Single mutations in a minibinder against a Providencia DUF1327 protein

The target is a DUF1327 domain-containing protein from Providencia.

Target sequence: MSKKYEYSANDFTHTDSAISVQVCVSPSNFDLLPIFTLSVRVEKKDGEDINYYRAEAIKKAKEVIADIAEDAAQGDLHQNKAEFSGVIVTSGDLSLEERVTALEKQLTDMQATSCEISASMAVLHATNLLVNESVRETCKAMGVEKASLDTIHEEIHNKLNGILKKGL

Starting binder: GSKAFRRFLKSVSKLTKKFQKDLKKIEKQAKKNGNTPEFIRKLRELIDNFLDDLQKAFRNFLRNL

In silico complex, binder last:
């Protein structure tokens, strides 16, 4: 089953009755570039480990996203426990149904954009592997010393990482 | 959306093919004249140019999302 997005749980903060968990939503195969982050509270349960809280936080994040989408479709922005900053069209000229349609399209476009970004990064990574292999094979055929090859490989790696950081 | 991604894929494919062709060319030249230091210098230049073009392709993709 192909997933477009990955959910990761980070930054657990304890309170008396709950654990606050940040859930990052990122394109598949690239968790270094989140689309957005939700802050989710998970009720404390004695005897449970971090994996329980991680799983529950991700489950609740998905439920909160669904709830926010439903509330936006009704033209109301209800306060949920997640820290999600939505964009609400406040023009008095637009009907409720028109506002819902615009938000649904925006959400769909964001999902499509995130998928394309994730795919582009996978393409860049695959390209890097291909180029590095081609360079390695050619350098070995030319008798280039290992130390020089390792330096070239490190330079390629660093520049590609810079492209990923600066291009975003 | 998908039009921008298709253009990105075409650009990356073209750049990769050009890189492999140019790499083959400098390999042949270096084998012919036995000049390994010049091969390494040309290789670094080829890699720098390729990565610059790849960065431009990625930026154009992001700009046209």
């Amino acid at each position: 089953m192909s997933k477009k997005y990955e959910y990761s749980a980070n930054d657990f903060t304890h309170t008396d009755s709950a654990i606050s968990v940040q859930v990052c939503v990122s394109p598949s195969n690239f968790d270094l570039l989140p689309i957005f982050t939700l802050s989710v509270r998970v009720e404390k349960k004695d005897g449970e480990d971090i994996n329980y809280y991680r799983a529950e936080a991700i489950k609740k994040a998905k439920e909160v996203i669904a709830d926010i989408a439903e509330d936006a479709a009704q033209g109301d922005l209800h306060q949920n426990k997640a820290e999600f900053s939505g964009v609400i069209v406040t023009s008095g000229d637009l009907s409720l149904e028109e506002r819902v349609t615009a938000l649904e399209k925006q959400l769909t476009d964001m999902q499509a954009t995130s998928c394309e970004i994730s795919a582009s990064m996978a393409v860049l990574h695959a390209t890097n592997l291909l180029v590095n292999e081609s360079v390695r094979e050619t350098c070995k055929a030319m008798g280039v010393e290992k130390a020089s090859l390792d330096t070239i490989h490190e330079e390629i790696h660093n520049k590609l990482n810079g492209i990923l950081k600066k291009g975003l | 959306g998908s039009k921008a991604f298709r253009r990105f894929l075409k650009s990356v494919s073209k750049l990769t093919k050009k890189f492999q062709k140019d790499l083959k060319k400098i390999e042949k030249q270096a084998k012919k004249n036995g000049n390994t230091p010049e091969f390494i210098r040309k290789l670094r230049e080829l890699i720098d140019n390729f990565l610059d073009d790849l960065q431009k392709a990625f930026r154009n993709f992001l700009r046209n999302l």

All structures and outcomes come from computational prediction, and real binding may differ.

The first round tests Asp48Glu in the binder's second helix, where the aspartate forms a salt bridge with the target's Lys159. Predicted affinity is essentially unchanged, and the starting binder remains the working design. The longer glutamate only grazes Lys159, which suggests that little depends on this bridge.

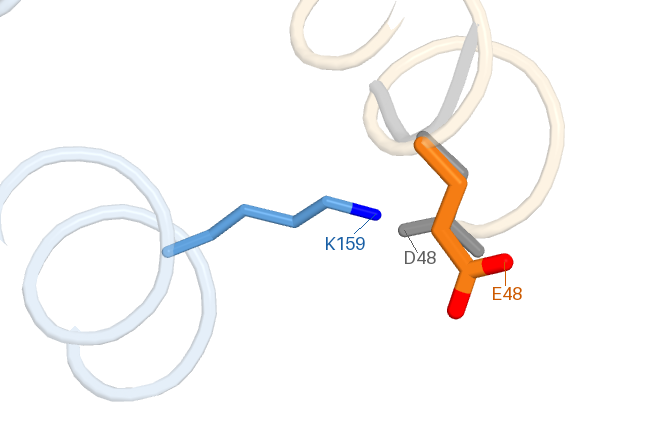
Asp48Glu beside target Lys159, with the old side chain in gray, the new one in orange and the target in blue. Throughout, dashed lines are the polar contacts of just the one model drawn; the text counts only contacts that most of the models share.

Phe8Tyr alters a ring in the first helix that rests against the target's Ser120, Val123 and Leu124. The model sees no real difference, so phenylalanine stays. Tyrosine hydrogen-bonds to the backbone of Ser120 and keeps its packing there and on Val123, but loses Leu124, perhaps an even trade.

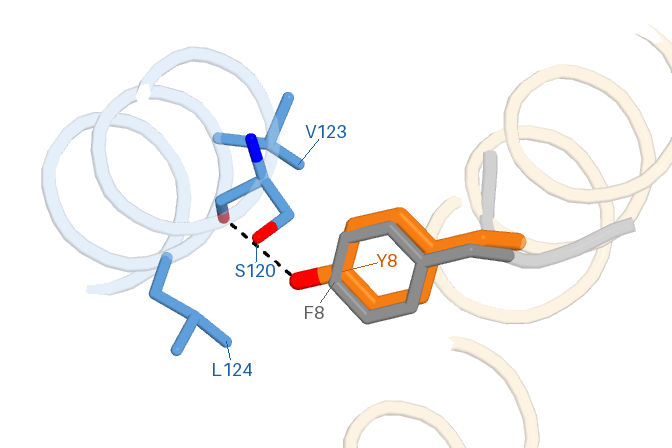
Phe8Tyr with target Ser120, Val123 and Leu124.

Leu43Arg replaces a second-helix leucine that lies against the target's Val135. The result is a large predicted loss, and the mutation is dropped. The variant cannot be placed reliably on the target, so its contacts are unknown. A long, charged side chain probably suits this hydrophobic site poorly.

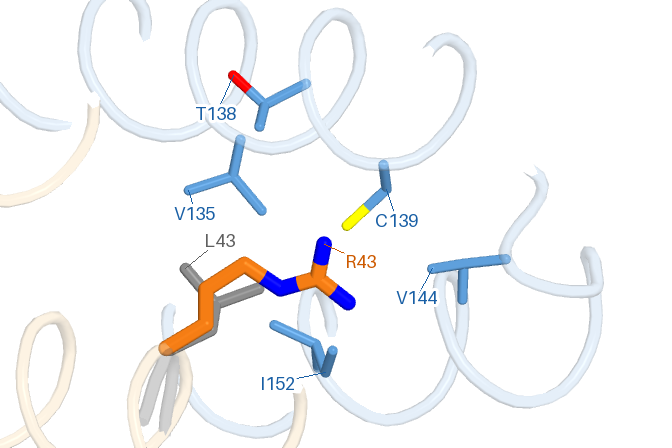
Leu43Arg laid onto the earlier design's pose, with target Val135, Thr138, Cys139, Val144 and Ile152.

Arg59His changes an arginine, late in the second helix, that only brushes the target's Lys166. The variant is about as likely to bind, by the model, and is not kept. Histidine settles against the target's Leu168, but neither this contact nor the removal of a positive charge near the lysine seems to count for much.

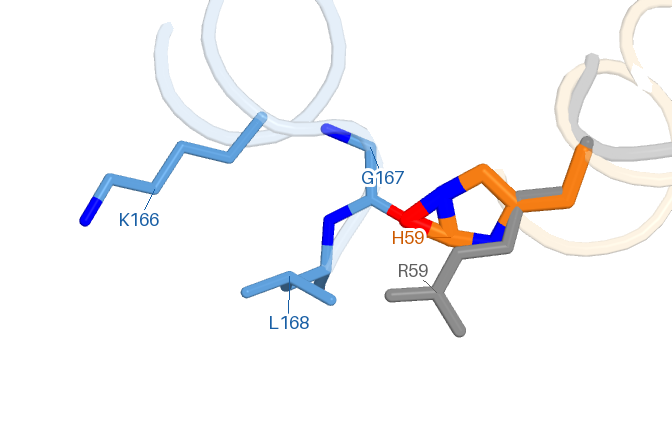
Arg59His with target Lys166, Gly167 and Leu168.

At the binder's N-terminus, Gly1Ser replaces a glycine in faint contact with the target's Glu116. Predicted affinity holds level, and glycine is retained. Serine makes a hydrogen bond to Glu116, though such a bond at an exposed chain end is probably worth little, since water competes for both partners.

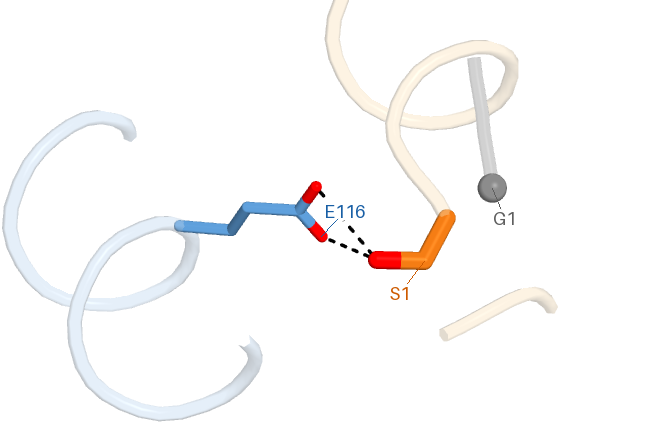
Gly1Ser beside target Glu116.

The sixth round, Leu23Phe, concerns a first-helix leucine packed against the target's Ser134 and Thr138. Predicted affinity decreases sharply, so leucine stays. No dependable binding arrangement emerges for the variant. Because both residues are hydrophobic, shape is the likelier cause: a broad, rigid ring may not fit where the branched chain does.

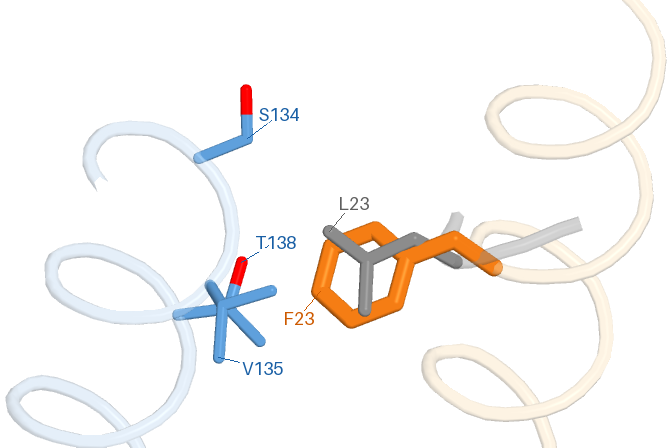
Leu23Phe with target Ser134, Val135 and Thr138.

Phe58Leu makes the reverse exchange in the second helix, where the ring covers the target's Leu124 and Gly167. There is no appreciable predicted gain or loss, and the working design stands. Leucine holds on to Leu124 and meets the target's Met121 instead of Gly167, so this site appears to accept hydrophobic side chains of different shapes.

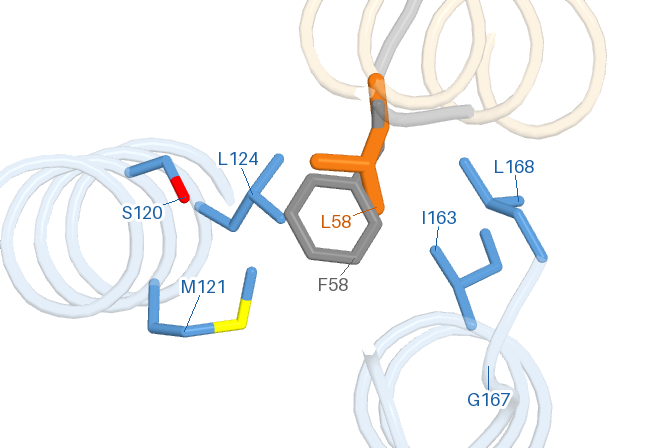
Phe58Leu with target Ser120, Met121, Leu124, Ile163, Gly167 and Leu168.

Thr16Ile acts midway along the first helix, where threonine touches the target's Leu130. The prediction hardly moves, and the mutation is set aside. Isoleucine leans on the target's Thr127 instead, while binder Phe5 and Leu65 pick up contacts with target Val123 and Glu116, respectively. The added hydrophobicity seems to redistribute packing without improving it.

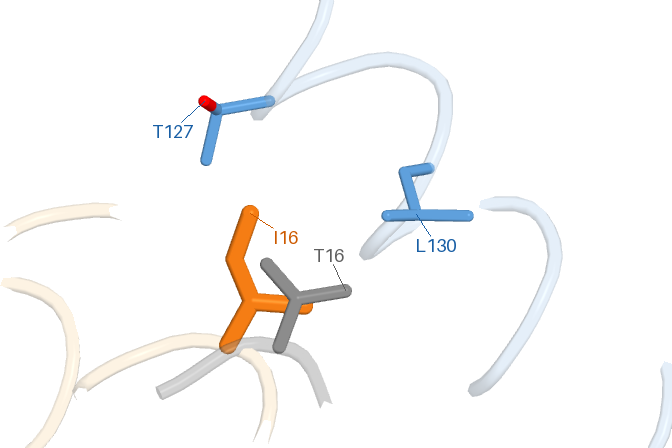
Thr16Ile with target Thr127 and Leu130.

Arg44Tyr replaces a second-helix arginine that forms a salt bridge with the target's Glu155. Modelled affinity stays much the same, and arginine remains. The tyrosine lies against the target's Ile152 and Glu155, so its packing may compensate for the bridge, or the bridge may contribute little.

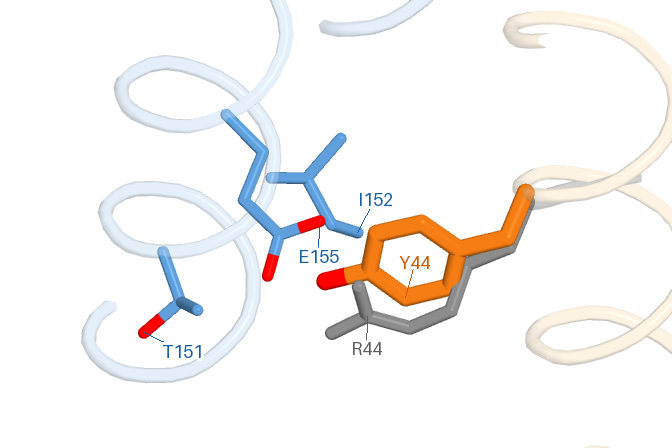
Arg44Tyr with target Thr151, Ile152 and Glu155.

The tenth round tests Arg59Glu, returning to the arginine at the fringe of the target's Lys166. Predicted affinity increases, and this variant becomes the working design. Glutamate forms a salt bridge with Lys166, turning a pair of like charges into an attractive one. Since histidine made no difference here, the benefit probably comes from supplying a negative charge more than from removing the positive one.

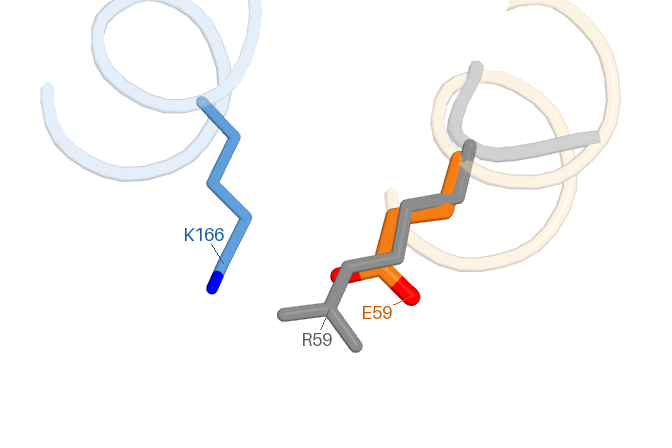
Arg59Glu beside target Lys166.

Leu43Tyr revisits the leucine that sits on the target's Val135. By the model, the variant is far less likely to bind, and it is discarded. As with arginine, no trustworthy pose is found. Both replacements are larger than leucine and end in a polar group, so the site is plausibly tight, intolerant of polarity, or both.

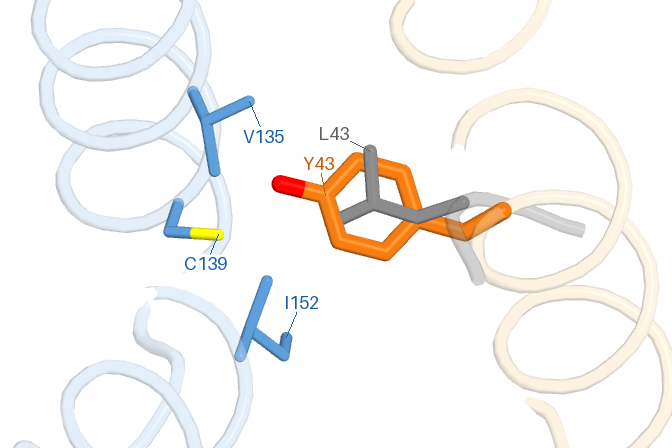
Leu43Tyr laid onto the earlier design's pose, with target Val135, Cys139 and Ile152.

Phe5Leu shrinks a side chain near the start of the first helix that contacts the target's Glu116, Ala119 and Ser120. The predicted effect is negligible, and phenylalanine is kept. Leucine reaches the same residues, and binder Phe58 gains a contact with target Lys166. This patch apparently has no need of an aromatic ring.

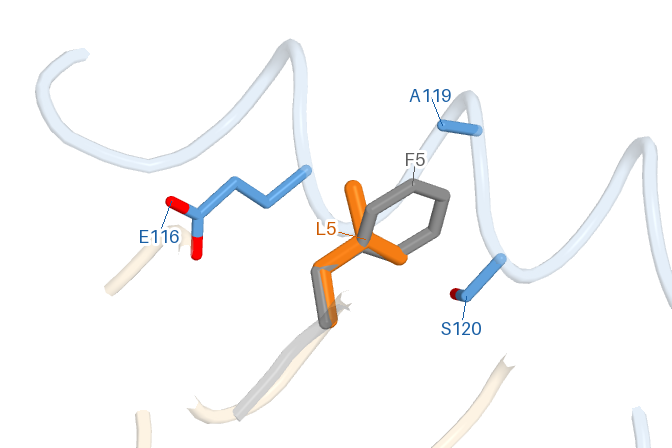
Phe5Leu with target Glu116, Ala119 and Ser120, the old binder laid onto the new pose.

Gln55Asp lies a helical turn before the binder's Glu59, where glutamine rests on the target's Ile163 and Lys166. It brings a predicted gain and joins Arg59Glu in the working design. Aspartate keeps the Ile163 contact and forms a salt bridge with Lys166, while binder Phe58 and Leu62 also come to pack against that lysine. The added charge may help, as may the shorter side chain, by letting this end of the helix settle against the target.

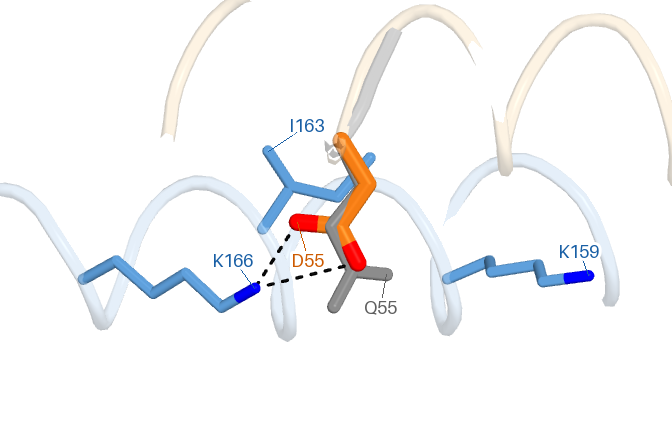
Gln55Asp with target Lys159, Ile163 and Lys166.

Phe5Leu is then tested in this new background, where the ring touches the target's Val123 as well as Glu116, Ala119 and Ser120. Predicted affinity is again unaffected, and the mutation is not adopted. Leucine now contacts only Ala119 and Ser120, suggesting that the ring's wider reach adds little.

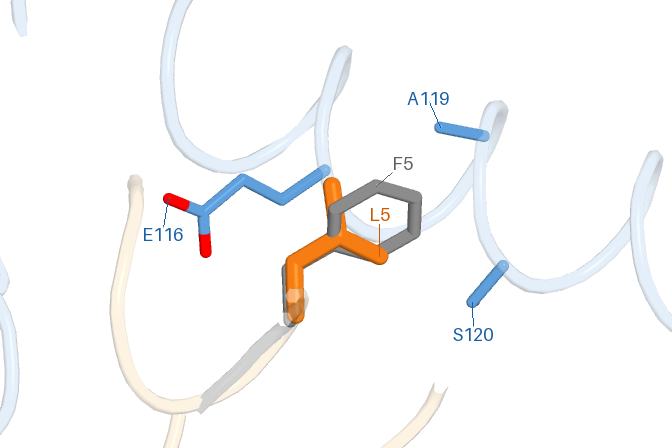
Phe5Leu with target Glu116, Ala119 and Ser120, the old binder laid onto the new pose.

Leu51Tyr falls in the middle of the second helix, where leucine packs against the target's Ile156 and Lys159. The variant is more likely to bind, by the model, and becomes the working design. Tyrosine keeps those contacts, extends to the target's Val131 and hydrogen-bonds to its Asn128. Nearby, binder Ile47 gains packing on target Lys159 and binder Leu54 on target Ile163, although binder Asp52 loses a salt bridge with Lys159. The likely explanation is that this site, unlike position 43, offers both room for the ring and a partner for its hydroxyl.

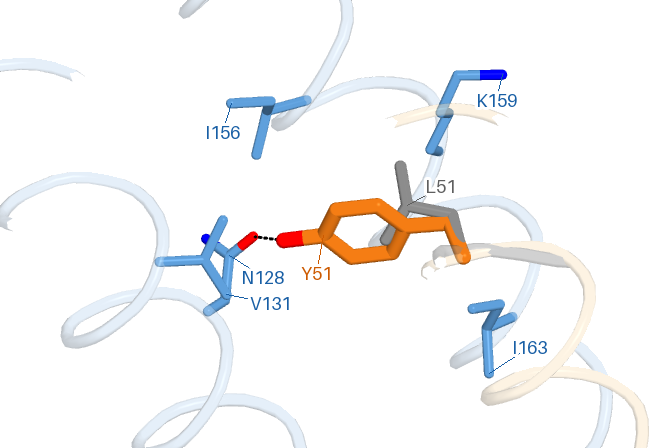
Leu51Tyr with target Asn128, Val131, Ile156, Lys159 and Ile163, the old binder laid onto the new pose.

Asp55Gly removes the side chain that touches the target's Ile163 and pairs with its Lys166. Predicted affinity is about the same, so aspartate remains. Glycine only skims those residues, while binder Asp48 gains packing on target Lys159. The salt bridge at position 55 therefore looks dispensable and is unlikely to be the whole reason for the earlier gain. Being smaller than glutamine, as both replacements are, may matter, but the contacts do not settle the question.

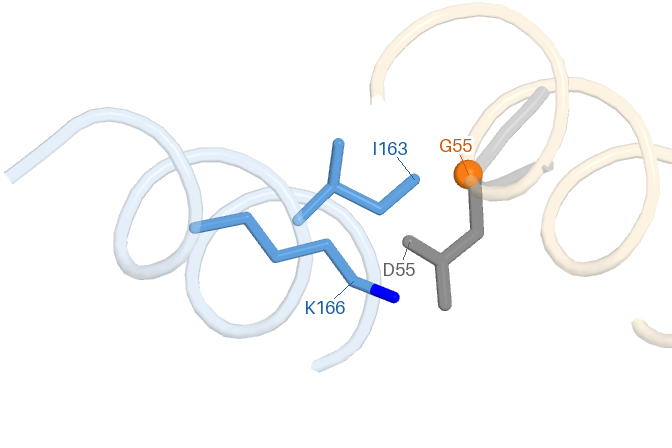
Asp55Gly with target Ile163 and Lys166.

The best design overall is Leu51Tyr/Gln55Asp/Arg59Glu, with all its mutations on the second helix. It shows a large predicted gain over the starting binder, and its interface is modelled with confidence.

Final binder: GSKAFRRFLKSVSKLTKKFQKDLKKIEKQAKKNGNTPEFIRKLRELIDNFYDDLDKAFENFLRNL

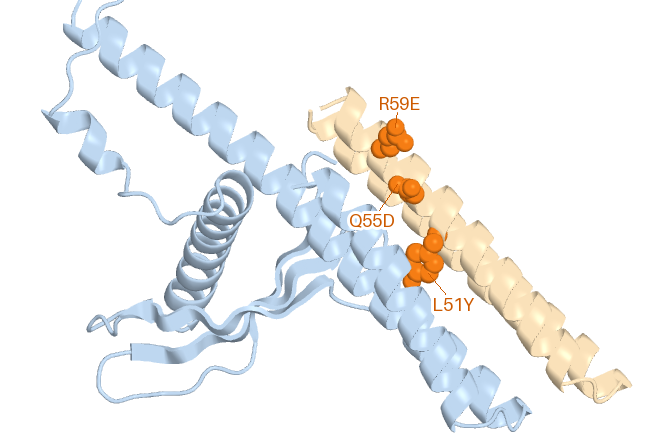
The final complex, with the target in pale blue, the binder in pale orange and the side chains that differ from the start as orange spheres.

Against this target, the predictions favor a pair of helices presenting a largely hydrophobic face to the stretch from Ser120 to Val144. The most sensitive binder positions tested are Leu23, against target Ser134 and Thr138, and Leu43, against target Val135. Both are best left as leucine, avoiding phenylalanine at the former and arginine or tyrosine at the latter. Binder Val12, Phe19, Phe39, Ile47, Phe50, Leu54 and Phe61 also line the modelled interface, though their requirements are untested.

The predictions also favor tyrosine at binder position 51, where it packs among target Val131, Ile156 and Lys159 and bonds to Asn128. Facing target Lys166, they favor glutamate at position 59 and aspartate over glutamine at 55, although glycine serves about as well there. Binder positions 5 and 58 accept either phenylalanine or leucine, and the changes tried at 1, 8, 16, 44 and 48 are neutral. A new contact alone is thus a poor guide to predicted affinity, and added bulk is favored only where the target appears to have room for it.